The target is a thioesterase from Mycobacteroides.

Target sequence: MIADTSTAPNPSNLTEFVNNIVALSVPLIHRMGVTALDVVPGRATSMIPLEGNTNHIGTLYAGALFTLAESVGGALAIGTFDMTQYYPIVKGFSIAYRNPAVSDVRVEARIDAQKAAEVMAIADETGKADFDIECELLDSAGVVVANSYGKYQLRRHGT

Starting minibinder sequence: SKNEENIEMVIKEIENTIKEIEKAEKKLKKSKDKEEKEELEAALETLKNYLRILLKILKRLLN

Structure prediction before any mutation:
Amino acid sequence: MIADTSTAPNPSNLTEFVNNIVALSVPLIHRMGVTALDVVPGRATSMIPLEGNTNHIGTLYAGALFTLAESVGGALAIGTFDMTQYYPIVKGFSIAYRNPAVSDVRVEARIDAQKAAEVMAIADETGKADFDIECELLDSAGVVVANSYGKYQLRRHGT
Amino acid sequence: SKNEENIEMVIKEIENTIKEIEKAEKKLKKSKDKEEKEELEAALETLKNYLRILLKILKRLLN
């Protein structure tokens, strides 16, 4: 789905745009190596490397997995909504760890076209609108290492 | 080129952000409501911060 994007960035460059925004606005996430791999309206995929993010036994640190999962909602929002009109915030977040992660990990976040349009319409009317994103974090073999549940809010500037 | 496309995209976003800032400034100048004025001032702060970030991205792409 593509939201009304008459002023939106060109889709072929959107992934790089998201990565540039994050590198400059949230430097810690960038230093951890969290990277958007693919961003289009309604869908974002990000990854975090194992290297540099290990715990004392060599698996991915739980806080690093949290950071990946939390940040992909921001990538989704930047790629789906017009940041000249809106900005996203995180209202709440939870994560359940299922299996140890012994490789790089990736995550995909989605919001369907109808929900994205509803969110924008409510934000335009009242100043803000909530949306929830559920994700599975996957290792290189496709094993679910964590499940996440993010509560986000799209806000018009000034609200 | 890919870099040229990225530069064009960022310039367009800068232009759109400037338009939103100008709209908010015009509304602020005309506003007589305290709550509306505070909302517009907050919008200007976040929009100007976004513009600053966009200008940094452009600077990196031009180097």
């Amino acid at each position: 789905m593509i939201a009304d994007t008459s002023t939106a960035p060109n889709p072929s460059n959107l992934t790089e745009f998201v990565n540039n925004i994050v590198a400059l606005s949230v430097p810690l996430i960038h230093r951890m190596g969290v990277t958007a791999l693919d961003v289009v309206p309604g869908r974002a995929t990000s990854m975090i490397p194992l290297e540099g993010n290990t715990n004392h036994i060599g698996t991915l640190y739980a806080g690093a997995l949290f950071t990946l999962a939390e940040s992909v909602g921001g990538a989704l929002a930047i790629g789906t909504f017009d940041m000249t009109q809106y900005y996203p915030i995180v209202k709440g977040f939870s994560i359940a760890y299922r299996n140890p992660a012994v490789s790089d990990v990736r995550v995909e976040a989605r919001i369907d076209a109808q929900k994205a349009a509803e969110v924008m319409a409510i934000a335009d009317e009242t100043g803000k609108a909530d949306f929830d994103i559920e994700c599975e974090l996957l290792d290189s073999a496709g094993v679910v290492v964590a499940n996440s549940y993010g509560k986000y809010q799209l806000r018009r500037h000034g609200t | 080129s890919k870099n040229e496309e990225n530069i064009e995209m960022v310039i367009k976003e800068i232009e759109n952000t400037i338009k939103e800032i100008e709209k908010a400034e015009k509304k602020l100048k005309k506003s007589k409501d305290k709550e509306e004025k505070e909302e517009l001032e907050a919008a200007l702060e976040t929009l100007k911060n976004y513009l600053r970030i966009l200008l940094k991205i452009l600077k990196r792409l031009l180097n």

Every structure and every effect on binding described here is a computational prediction, not a measurement.

## Variant 1: positions 50 and 53

The starting design, our first baseline, receives phenylalanine in place of Tyr50 and threonine in place of Ile53, both on helix 2. Tyr50 rests against target Met83, while Ile53 grazes target Ile21, Leu24 and Ser25. The predicted outcome is a large loss of affinity. The binder cannot be placed reliably, so contacts offer no explanation, and neither mutation is kept.

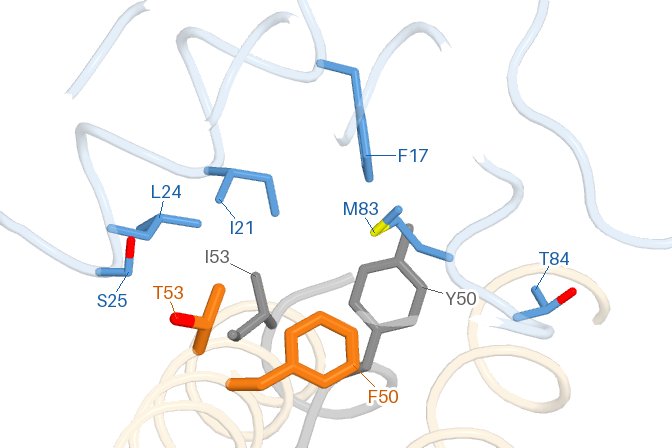
Threonine in place of Ile53 and phenylalanine in place of Tyr50 (old side chains gray, new orange), with target Ile21, Leu24 and Met83 (blue). Here and below, any dashes link polar atoms that lie close in one sampled model; the text goes by what most predictions agree on, which may be fewer bonds.

## Variant 2: positions 5 and 13

Helix 1 takes serine in place of Glu5, which brushes target Asn13, and leucine in place of Glu13, which sits near the similarly negative target Asp82. One would expect this variant to bind far more weakly than the baseline. Ser5 hydrogen-bonds to target Asn13, and Leu13 meets target Phe17. These seemingly helpful contacts do not explain the loss. Both mutations are dropped.

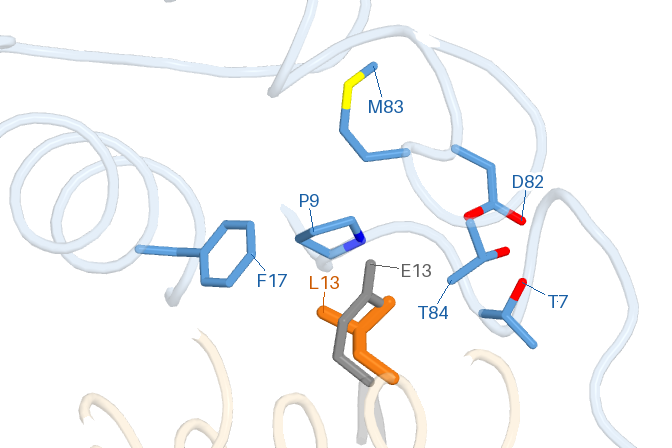
Leucine in place of Glu13, with target Phe17 and Asp82.

## Variant 3: positions 9 and 43

Valine goes in place of Met9, which lies against target Pro9, Asn13 and Phe17, and threonine in place of Ala43, which touches target His157. Predicted engagement of the target falls sharply, and the baseline stays. No dependable pose emerges. Both new side chains branch near the backbone, which may suit their helices poorly.

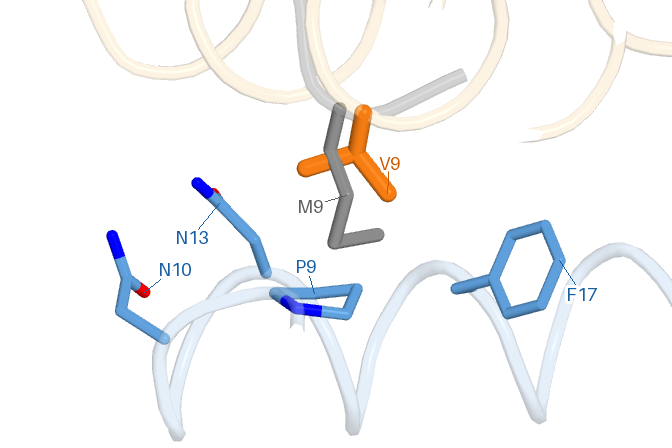
Valine in place of Met9, with target Pro9, Asn13 and Phe17.

## Variant 4: positions 39 and 50

Helix 2 takes histidine in place of Glu39, which skims target Gly158, and asparagine in place of Tyr50, the neighbor of target Met83. This binder should bind far less avidly than the baseline and is set aside. Its placement is uncertain. Both variants lacking Tyr50 fare badly, suggesting that tyrosine matters, though each carries a second mutation.

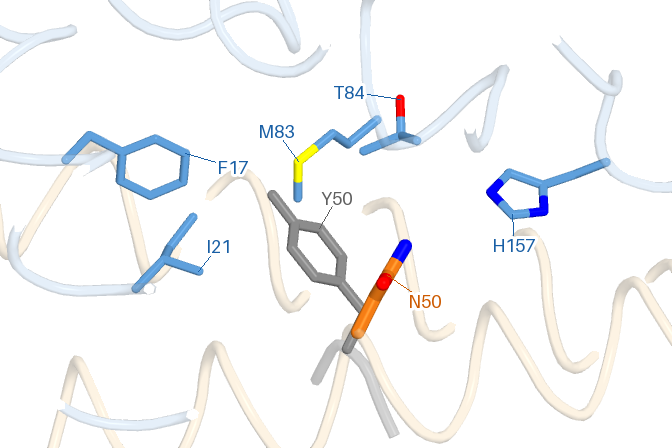
Asparagine in place of Tyr50, with target Ile21 and Met83.

## Variant 5: positions 2 and 43

Arginine goes in place of Lys2, which just reaches target Asn13, and serine in place of Ala43, beside target His157. As a result, predicted affinity increases.

Arg2 forms a salt bridge with target Glu16 and a hydrogen bond to the backbone of target Pro11. Ser43 keeps the His157 contact and hydrogen-bonds to the backbone of target Gly158. Arginine's broad, charged tip and serine's small hydroxyl plausibly secure separate parts of the site, though their contributions cannot be separated. Both enter the new baseline.

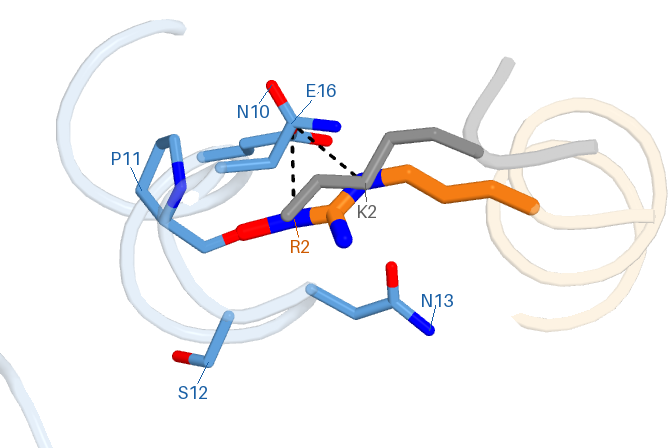
Arginine in place of Lys2, with target Pro11, Asn13 and Glu16.

## Variant 6: positions 16 and 47

This variant has histidine in place of Asn16 and methionine in place of Leu47. Both original residues touch target Thr84, and Leu47 also meets target His157. It seems, by prediction, to bind much less strongly, so the baseline stands. His16 retains Thr84, but Met47 contacts only His157. Leucine's compact, branched shape may bridge the two target residues better.

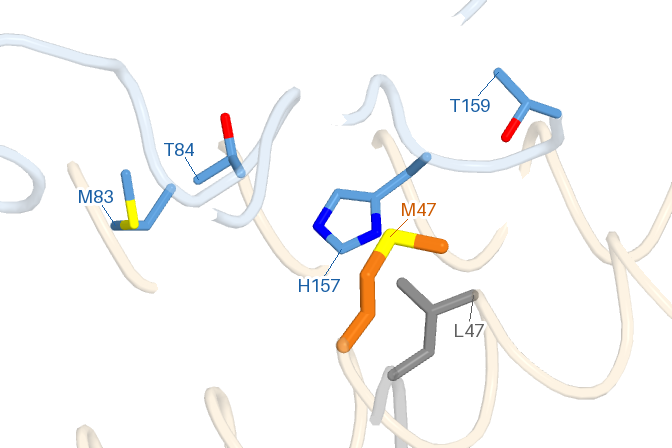
Methionine in place of Leu47, with target Thr84 and His157.

## Variant 7: positions 13 and 16

Helix 1 receives aspartate in place of Glu13, near target Asp82, and tyrosine in place of Asn16, against target Thr84. The prediction is a large loss of affinity, and neither is retained. Both new residues touch Thr84, and Asp13 still faces a like charge. Binder Glu20 loses contacts with target Thr84 and Thr159, so the pair may disturb neighboring interactions.

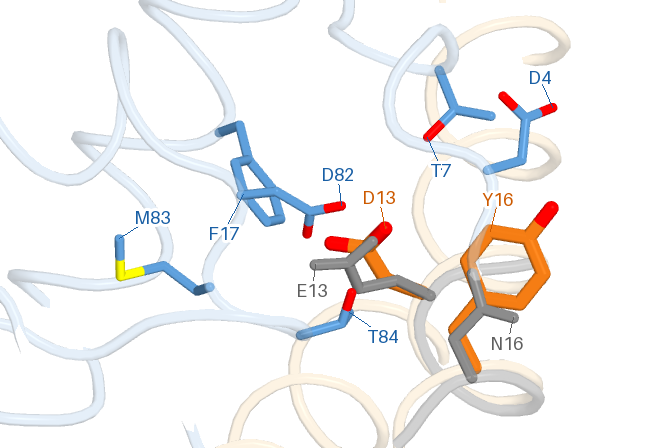
Aspartate in place of Glu13 and tyrosine in place of Asn16, with target Asp82 and Thr84.

## Variant 8: positions 20 and 40

Lysine goes in place of both Glu20 and Leu40. Glu20 lies against target Thr84 and hydrogen-bonds to target Gln85 and Thr159, while Leu40 contacts target Gly158. One would expect much weaker binding, so the baseline remains. Lys20 loses those hydrogen bonds and brings positive charge near target Arg156, and Lys40 scarcely reaches Gly158. Repulsion and lost contacts may both contribute.

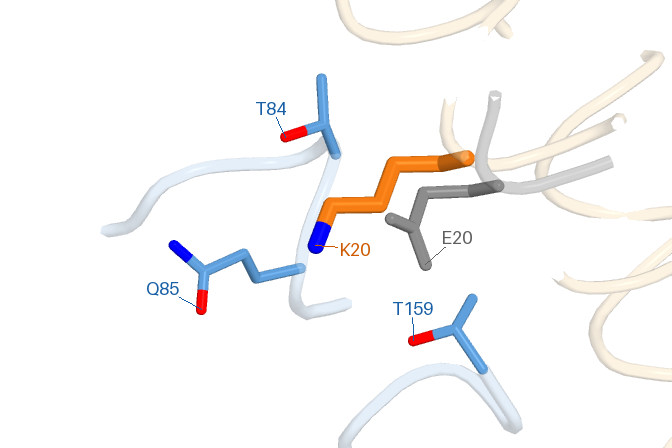
Lysine in place of Glu20, with target Thr84, Gln85 and Thr159.

## Variant 9: positions 6 and 27

Glutamine goes in place of Asn6, which hydrogen-bonds to target Glu16, and glutamate in place of Lys27, which bonds to the backbone of target Thr159. Modelled engagement drops steeply, and both are discarded. Without a trustworthy pose the cause is unclear, although glutamate could not donate a hydrogen bond as lysine does.

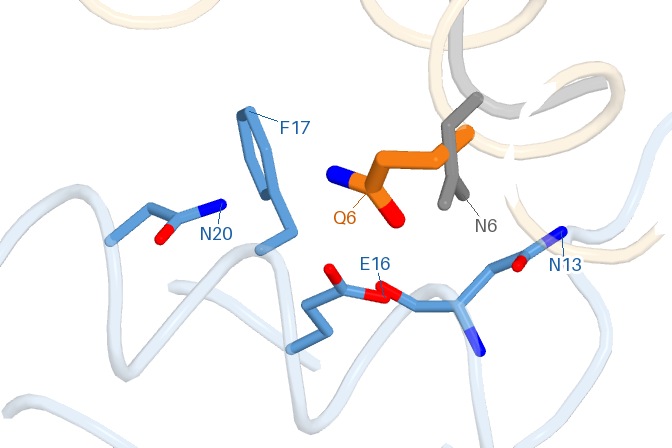
Glutamine in place of Asn6, with target Asn13 and Glu16.

## Variant 10: positions 20 and 47

Asparagine goes in place of both Glu20 and Leu47, which share contact with target Thr84. Glu20 also bonds to target Gln85 and Thr159, and Leu47 meets target His157. This binder should bind far less avidly and is not kept. Its position is unresolved, but short, polar asparagine may supply neither glutamate's reach nor leucine's nonpolar surface.

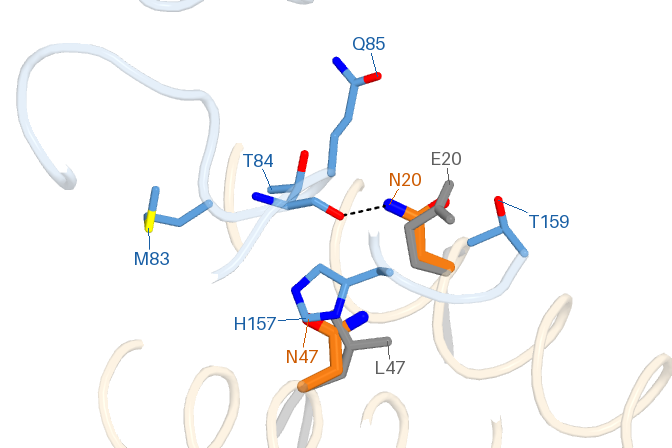
Asparagine in place of Glu20 and Leu47, with target Thr84, Gln85 and His157.

## Variant 11: positions 2 and 47

Glutamine goes in place of Arg2, partner of target Pro11 and Glu16, and histidine in place of Leu47, which spans target Thr84 and His157. As a result, predicted affinity decreases greatly, leaving the baseline unchanged. The new contacts cannot be read reliably. Neutral glutamine cannot form a salt bridge, however, and histidine may fit leucine's space poorly.

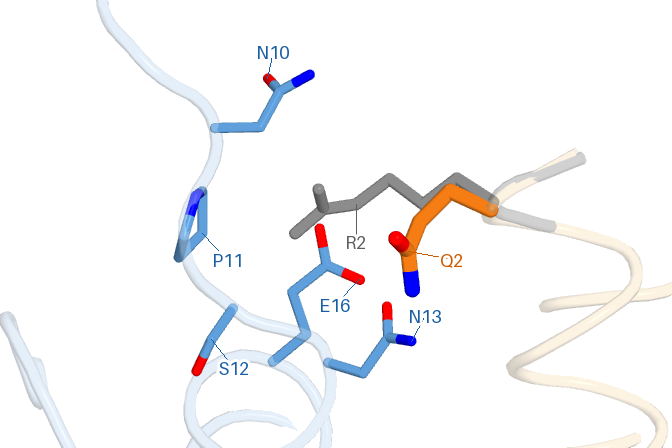
Glutamine in place of Arg2, overlaid on the baseline's pose, with target Pro11 and Glu16.

## Variant 12: positions 5 and 57

Aspartate goes in place of Glu5, which now hydrogen-bonds to target Asn13, and valine in place of Ile57, which lies against target Asn20, Ile21 and Leu24. In the prediction, this variant seems to bind about as strongly as the baseline, which stays. Asp5 only brushes Asn13, while Val57 keeps isoleucine's partners. A smaller nonpolar residue appears adequate at 57, and the Glu5 bond may be dispensable.

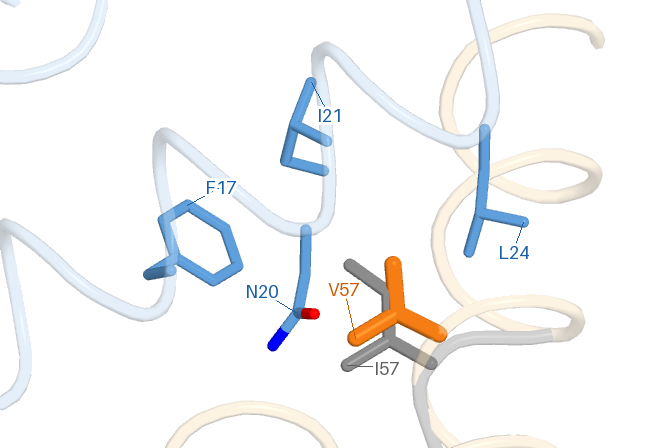
Valine in place of Ile57, with target Asn20, Ile21 and Leu24.

## Variant 13: positions 13 and 57

Glutamine goes in place of Glu13, near target Asp82, with valine again in place of Ile57, against target Asn20, Ile21 and Leu24. The predicted outcome is essentially unchanged affinity, and neither is adopted. Val57 preserves those contacts, while Gln13 removes the like-charge pairing but makes only glancing contact. That repulsion may therefore cost little.

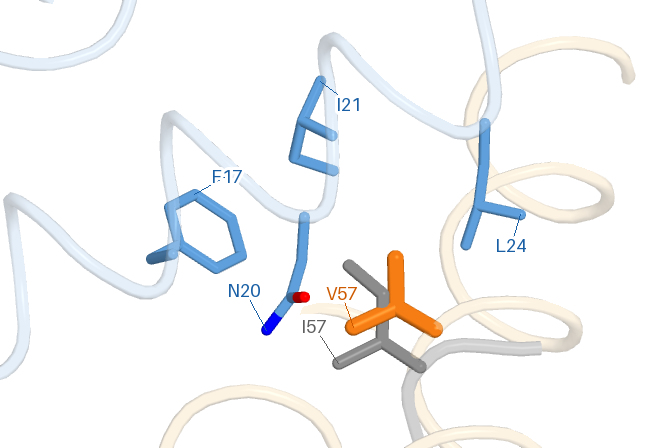
Valine in place of Ile57, with target Phe17, Asn20, Ile21 and Leu24.

## Variant 14: positions 27 and 57

Arginine goes in place of Lys27, bonded to the backbone of target Thr159, and asparagine in place of Ile57, against target Asn20, Ile21 and Leu24. One would expect far weaker binding, so both are dropped. Arg27 loses the backbone bond. Asn57 hydrogen-bonds to target Asn20 but gives up Ile21 and Leu24, probably a poor exchange for covering that hydrophobic surface.

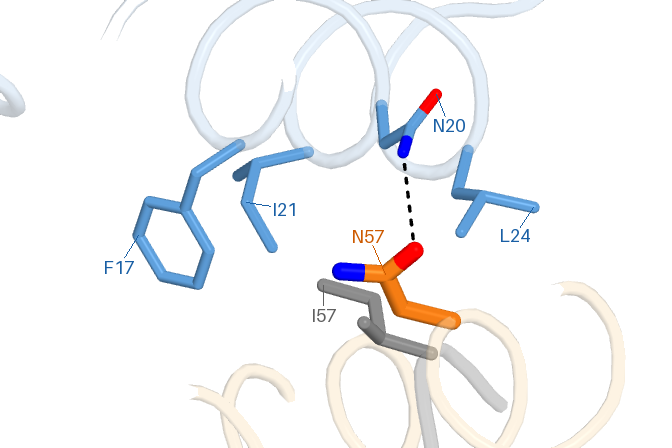
Asparagine in place of Ile57, with target Asn20, Ile21 and Leu24.

## Variant 15: positions 16 and 57

Arginine goes in place of Asn16, beside target Thr84, and tyrosine in place of Ile57, against target Asn20, Ile21 and Leu24. Predicted engagement of the target improves.

Arg16 forms a salt bridge with target Asp82 and hydrogen-bonds to Thr84. Tyr57 keeps target Asn20 and Leu24 while trading Ile21 for Phe17, and binder Arg60 gains a bond to target Asn20. A long, positive side chain likely suits the acidic loop, and an aromatic ring the helix's nonpolar face. Either could drive the gain, and both join the baseline.

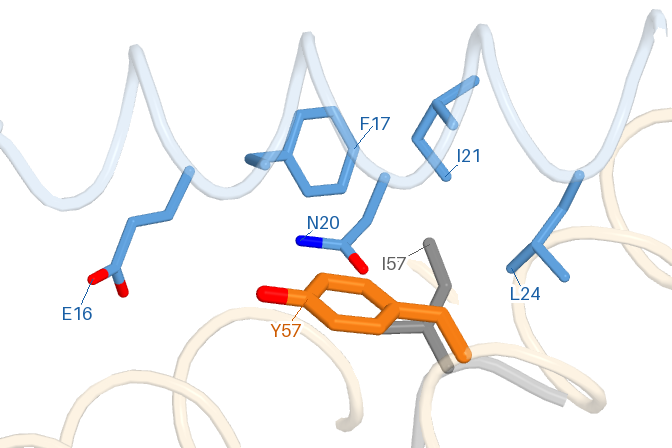
Tyrosine in place of Ile57, with target Phe17, Asn20 and Leu24.

## Variant 16: positions 6 and 46

Glutamine goes in place of Asn6, bonded to target Glu16, and glutamate in place of Thr46, against target Tyr87 and His157. This binder should bind much less avidly than the baseline, which stands. Gln6 bonds instead to the backbone of target Asn13, and Glu46 loses His157. Both variants carrying Gln6 fare badly, hinting that its extra length is unhelpful, though neither isolates it.

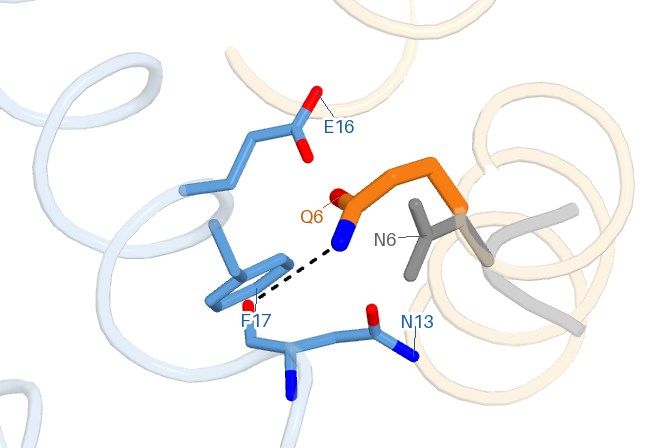
Glutamine in place of Asn6, with target Asn13, Glu16 and Phe17.

## Variant 17: positions 13 and 20

Asparagine goes in place of both Glu13, near target Asp82, and Glu20, bonded to target Gln85 and Thr159. As a result, predicted affinity decreases, and neither is kept. Binder Asn13 makes only faint contact. Binder Asn20 trades glutamate's bonds for one to the backbone of target Thr84, while Arg16 loses its bond to that residue. Shortening position 20 may unsettle this polar network.

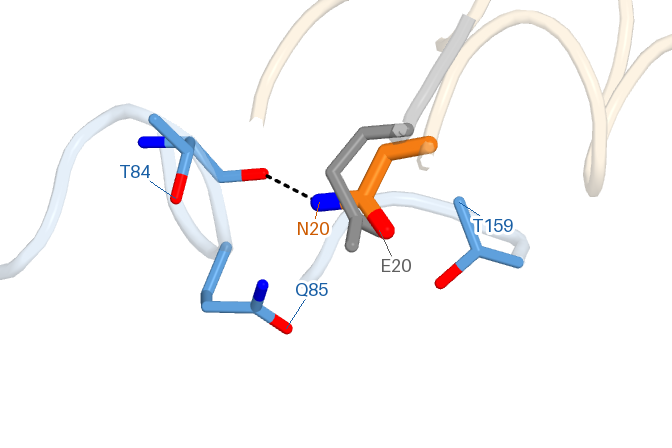
Asparagine in place of Glu20, with target Thr84, Gln85 and Thr159.

## What the target wants

The best design is variant 15, which carries Arg2, Arg16, Ser43 and Tyr57. It is predicted to bind far better than the starting design, with a confidently modelled interface.

Final sequence: SRNEENIEMVIKEIERTIKEIEKAEKKLKKSKDKEEKEELEASLETLKNYLRILLKYLKRLLN

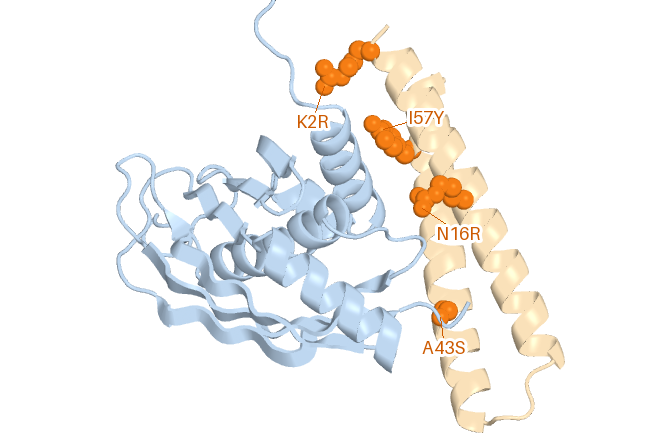
The final complex, with the target pale blue, the binder pale orange and side chains that differ from the start as orange spheres.

The predictions favor nonpolar coverage of target Phe17, Ile21 and Leu24, supplied by binder Met9, Val10, Ile53, Leu54 and Tyr57. Position 57 appears to accept aliphatic or aromatic side chains. Against the target's loops, they favor keeping binder Tyr50 on Met83 and binder Leu47 across Thr84 and His157.

Around these contacts, they favor matched polar groups: arginines at 2 and 16 facing target Glu16 and Asp82, Asn6 bonding to target Glu16, Glu20 reaching target Gln85 and Thr159, and Ser43 and Lys27 holding the backbone at the target's C-terminal end.

They argue against small polar residues at 57, lysine or asparagine at 20, glutamine at 6, and replacing Leu47 or Tyr50. Because the mutations all come in pairs, each single-position preference remains an inference.